The target was a bacterial glutathione S-transferase-related transmembrane protein, possibly a single domain of it.

Target sequence: MTSTATTSATHELSLSRTLAAPRHAVFRAWTDPTLLKQWFAPRPWSVSEAKLDVRPGGSNFIVMRSPDGQDYPNRGVYLEVVENERLVITDAYSEAWVPSEKPFITIILTFEEEVGDPGKTRYTARVRHWTAEDRETHEGMGFHEGWGRCTDQLEELAARL

Starting nanobody, numbered sequentially along the chain: QVQLQESGGGLVQAGGSLRLSCAASGRTSSIYIMGWFRQAPGKEREFVTAISPMGGVLNYADSVKGRFTISRDNAKNTAYLQMNSLKPEDTAVYYCAGTEGLRGYREEDYDYWGQGTQVTVSS

All structures were computed, and each change in binding reflects how a structure prediction model rated the interface, not a measurement.

## Round 1: Y110D

The swap Y110D, in the binder's CDR3, was predicted to diminish binding sharply. Y110 had no consistent contact with the target, yet the variant could not be placed reliably. The contacts did not explain this, though the ring may have supported the loop's fold. The starting design remained the parent.

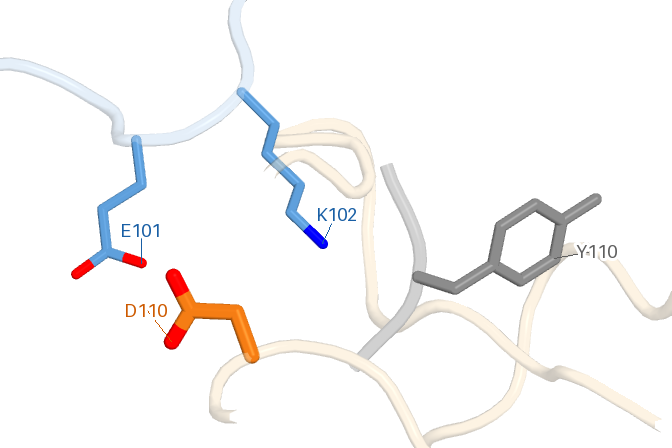
Y110D overlaid on the parent's pose, with the old side chain gray, the new one orange, and target E101 and K102 blue. These views use one predicted model apiece and draw its polar contacts as dashes; the text goes by what most predictions agree on, which may be fewer bonds.

## Round 2: M54I and T99W

Pairing M54I in CDR2 with T99W in CDR3 was expected to hurt badly, and both were dropped. M54 had rested against target P42, W45 and M64, while T99 hydrogen-bonded to target K102. No dependable binding mode emerged afterward. A branched isoleucine or a bulky tryptophan could have spoiled the fit, but neither was tested alone.

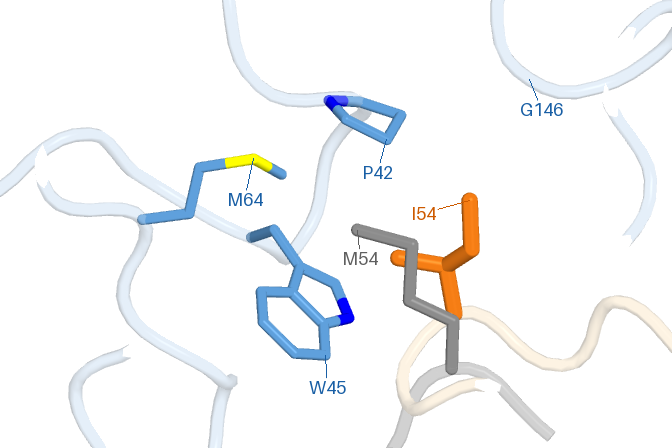
M54I with target P42, W45, M64 and G146.

## Round 3: Y32N and L58T

With Y32N in CDR1 and L58T in CDR2, the design was predicted to bind better and became the parent. N32 only grazed target Y72, where the tyrosine had packed, while T58 kept leucine's contacts with target T137 and M141.

Binder S52 now met target M141, and binder R103 met target F104, although hydrogen bonds from binder T99 and Y105 to target K102 and D134, respectively, disappeared. The smaller side chains may together have let the loops settle more comfortably.

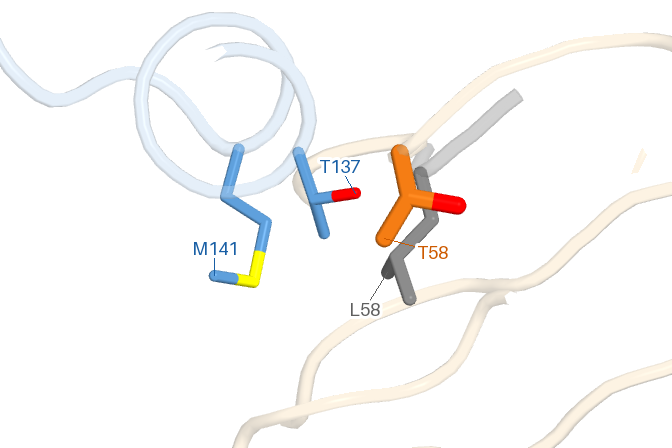
L58T with target T137 and M141.

## Round 4: D111E

D111E in CDR3 was expected to make a weaker binder, so aspartate stayed. Both acids formed a salt bridge with target K102. Since the charge was unchanged, the extra methylene probably gave a less favorable geometry or more flexibility to restrain.

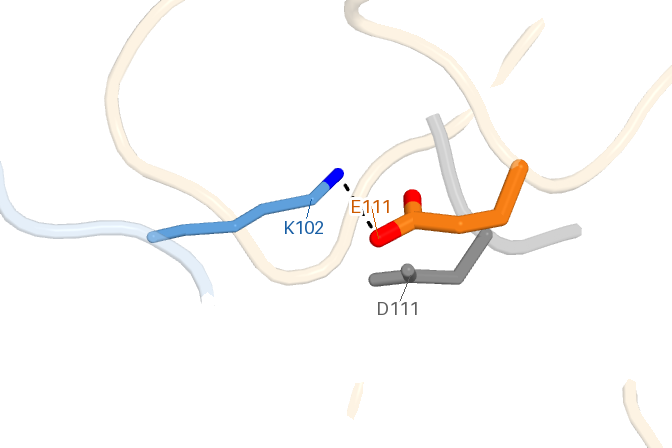
D111E with target K102.

## Round 5: M54F and T99N

The variant carrying M54F and T99N was predicted to bind far worse and was set aside. F54 retained methionine's packing on target P42 and W45 and added target M64, while N99 turned a glancing contact with target K102 into a hydrogen bond. Binder I33 and Y105 also gained contacts, though binder S52 lost its packing on target M141. These mostly favorable-looking changes did not account for the result.

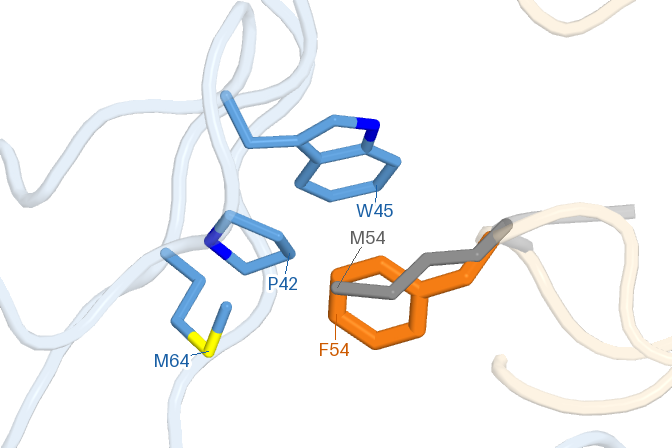
M54F with target P42, W45 and M64.

## Round 6: L102Y and G104P

Two CDR3 swaps, L102Y and G104P, were predicted to boost binding, and both entered the parent. Y102 preserved leucine's packing against target F104 and added a hydrogen bond to target N74. Binder P104 leaned on target T137, where glycine had made no lasting contact.

Packing was lost between binder S52 and target M141, and between binder T58 and target T137. The new hydrogen bond, a proline-stiffened loop, or both may have outweighed that cost.

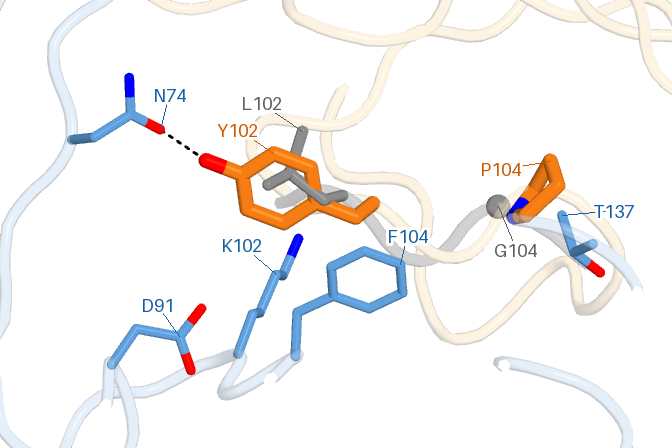
L102Y and G104P with target N74, D91, K102, F104 and T137.

## Round 7: S29H and S52Y

S29H in CDR1 together with S52Y in CDR2 was expected to hurt, and the parent stood. Histidine, like serine, merely brushed target D71 and P73. Y52 packed on target M141, which serine had scarcely reached, but binder T58 lost that same partner and binder Y105 came off target E133. The large ring may have displaced useful packing.

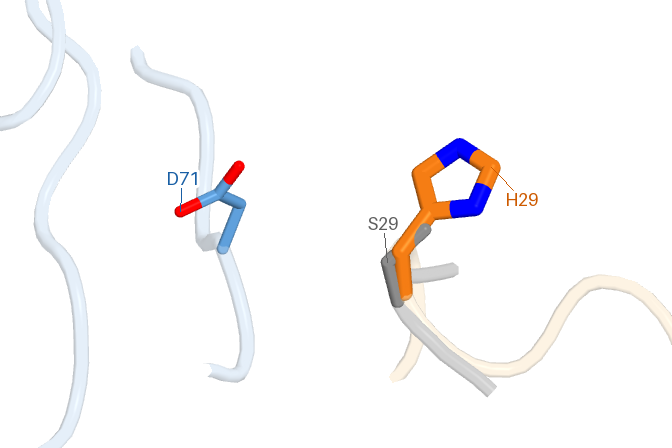
S29H with target D71.

## Round 8: E100R

The CDR3 charge reversal E100R left predicted binding about the same and was not kept. Glutamate had hardly touched target K102. Arginine packed against it and formed a salt bridge with target E101, but also put two positive charges close together. Attraction and repulsion plausibly cancelled.

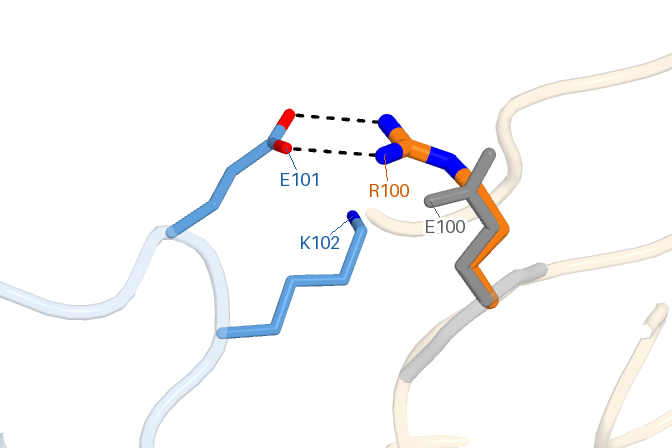
E100R with target E101 and K102.

## Round 9: S29H and T58S

Combining S29H with T58S was expected to make little difference, so the parent was retained. Position 29 again skimmed target D71 and P73, and S58 contacted target M141 as threonine had. Threonine's methyl group seemed dispensable here, and the apparent tolerance of H29 pointed toward S52Y as the trouble in round 7.

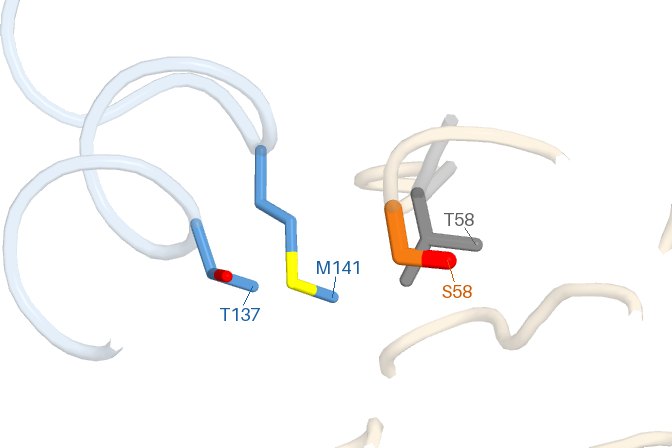
T58S with target T137 and M141.

## Round 10: R103N and D111Q

The CDR3 swaps R103N and D111Q were predicted to diminish binding greatly and were discarded. R103 had hydrogen-bonded to the backbone of target P103 and both packed and paired its charge with target D134, while D111 had paired with target K102. With neutral amides at both positions, the binder found no convincing placement. Removing two salt bridges was a likely cause, though the swaps' shares could not be separated.

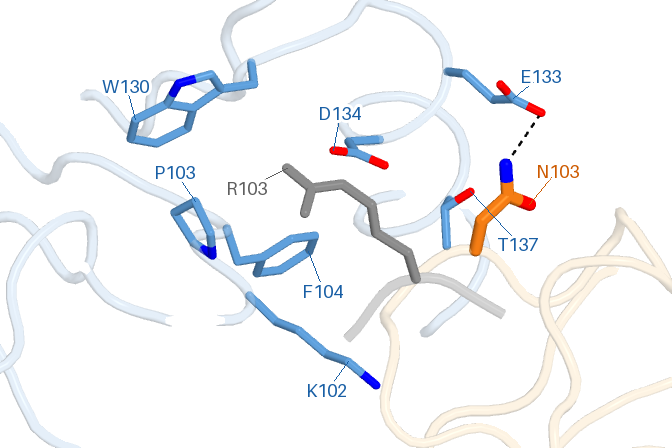
R103N with target K102, P103, F104, W130, E133, D134 and T137.

## Round 11: Y102P and Y105F

A much weaker binder was expected from Y102P with Y105F, both in CDR3, and neither was adopted. Binder P102 still packed on target F104 but lacked tyrosine's hydrogen bond to target N74. F105 preserved the contacts with target E133 and T137. That made the proline, which also restricts the backbone, the likelier culprit, although it was not isolated.

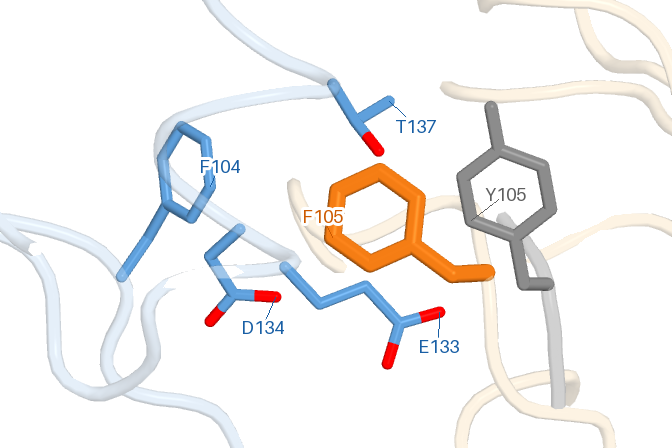
Y105F with target F104, E133, D134 and T137.

## Round 12: D109L and D111S

Replacing two CDR3 acids through D109L and D111S was expected to hurt severely, leaving the parent in place. D109 had held target K102 through a backbone hydrogen bond, and D111 had held it through a salt bridge. Neither replacement engaged the target consistently. New packing by binder E100 on that lysine was apparently a poor substitute for the polar grip.

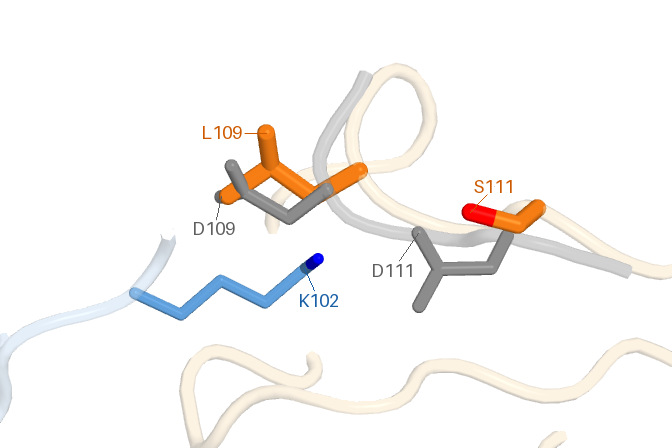
D109L and D111S with target K102.

## Round 13: T99Q and R103Y

With T99Q and R103Y, the nanobody was predicted to bind much worse, and the pair was rejected. No reliable complex was modelled. T99 had only grazed target K102, whereas R103 had engaged target D134 and the backbone of target P103. As in round 10, losing arginine's reach and charge was a plausible cause, again confounded by a second swap.

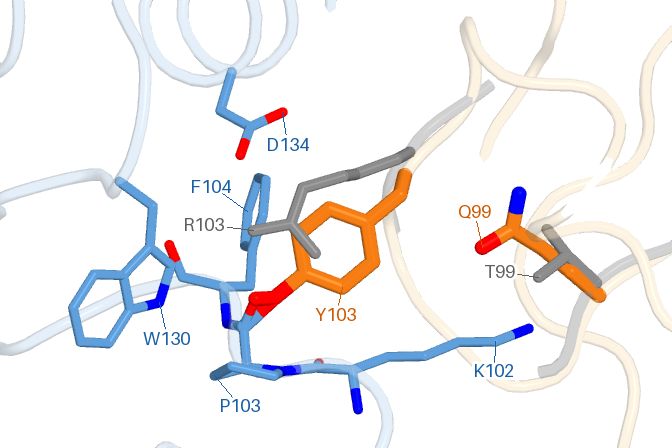
R103Y and T99Q with target K102, P103, F104, W130 and D134.

## Round 14: Y105G

Y105G in CDR3 was expected to help, and this variant became the parent. Tyrosine had lain against E133 and T137 on a target helix, whereas glycine scarcely reached E133. In exchange, binder T58 regained target T137, binder Y102 hydrogen-bonded to the backbone of target P73, and binder R103 packed on target P103. Removing the ring, or freeing the backbone, probably let these residues seat more closely.

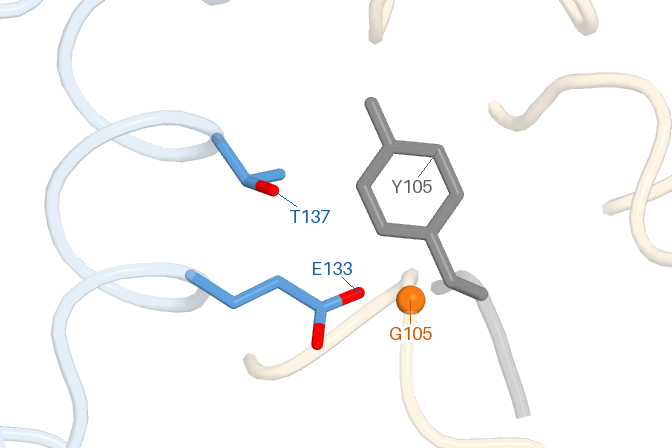
Y105G with target E133 and T137.

## Round 15: N32R and T58I

N32R in CDR1 with T58I in CDR2 was predicted to diminish binding substantially, so neither was carried forward. Where N32 had brushed target Y72, R32 hydrogen-bonded to target N74 and the backbone of target P73. I58 kept target M141 but lost target T137.

Binder Y102 gave up its own bond to target P73, and binder R103 traded packing on target K102 and P103 for a salt bridge with target D134. R32 may have competed with Y102 and shifted CDR3, though I58 could also have contributed.

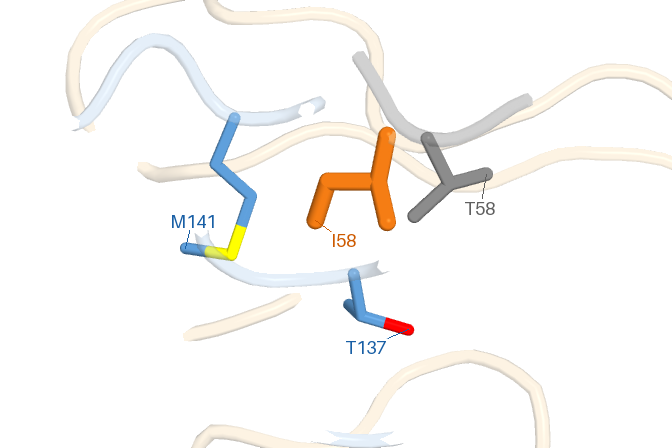
T58I with target T137 and M141.

## The resulting design

The best design came from round 14 and carried Y32N, L58T, L102Y, G104P and Y105G. It was predicted to bind far better than the start, with a confidently modelled interface.

Final sequence: QVQLQESGGGLVQAGGSLRLSCAASGRTSSINIMGWFRQAPGKEREFVTAISPMGGVTNYADSVKGRFTISRDNAKNTAYLQMNSLKPEDTAVYYCAGTEGYRPGREEDYDYWGQGTQVTVSS

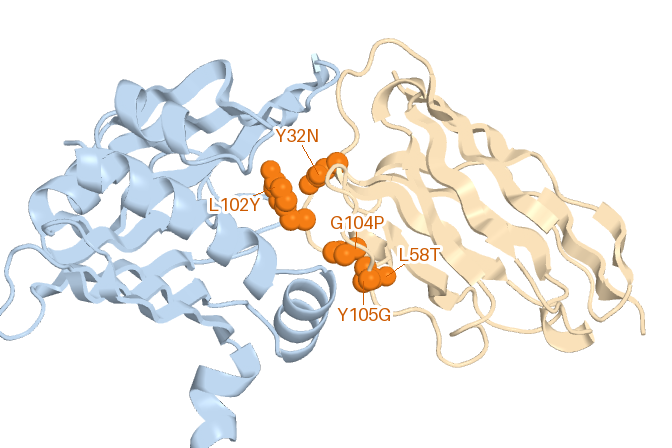
The whole final complex, with the target pale blue, the binder pale orange, and side chains that differ from the start as orange spheres.

## What the target wants

The predictions favored a CDR3 anchored around target K102, P103 and F104. The lysine was held by binder D109 and D111, with aspartate preferred even over glutamate at 111. Arginine at binder position 103 lay along all three residues, and tyrosine at 102 combined packing on target F104 with hydrogen bonds to target P73 and N74. Beside the target helix, the favored binder had proline at 104, glycine at 105, and R106 paired with target D134.

In CDR2, P53 and a flexible methionine at 54 covered the hydrophobic patch around target W45, and a small hydroxyl-bearing residue at 58 sat against target M141. Binder framework residues N74 and A75 added backbone hydrogen bonds to target Q70 and D68, respectively.

Predicted binding suffered when binder Y110 became aspartate, despite its lack of steady contacts. Paired swaps also argued, less directly, against replacing binder M54 or R103, putting proline at 102 or tyrosine at 52, or combining arginine at 32 with isoleucine at 58. Extra contacts alone were a poor guide, and the predictions tended to favor leaving the anchoring residues room to settle.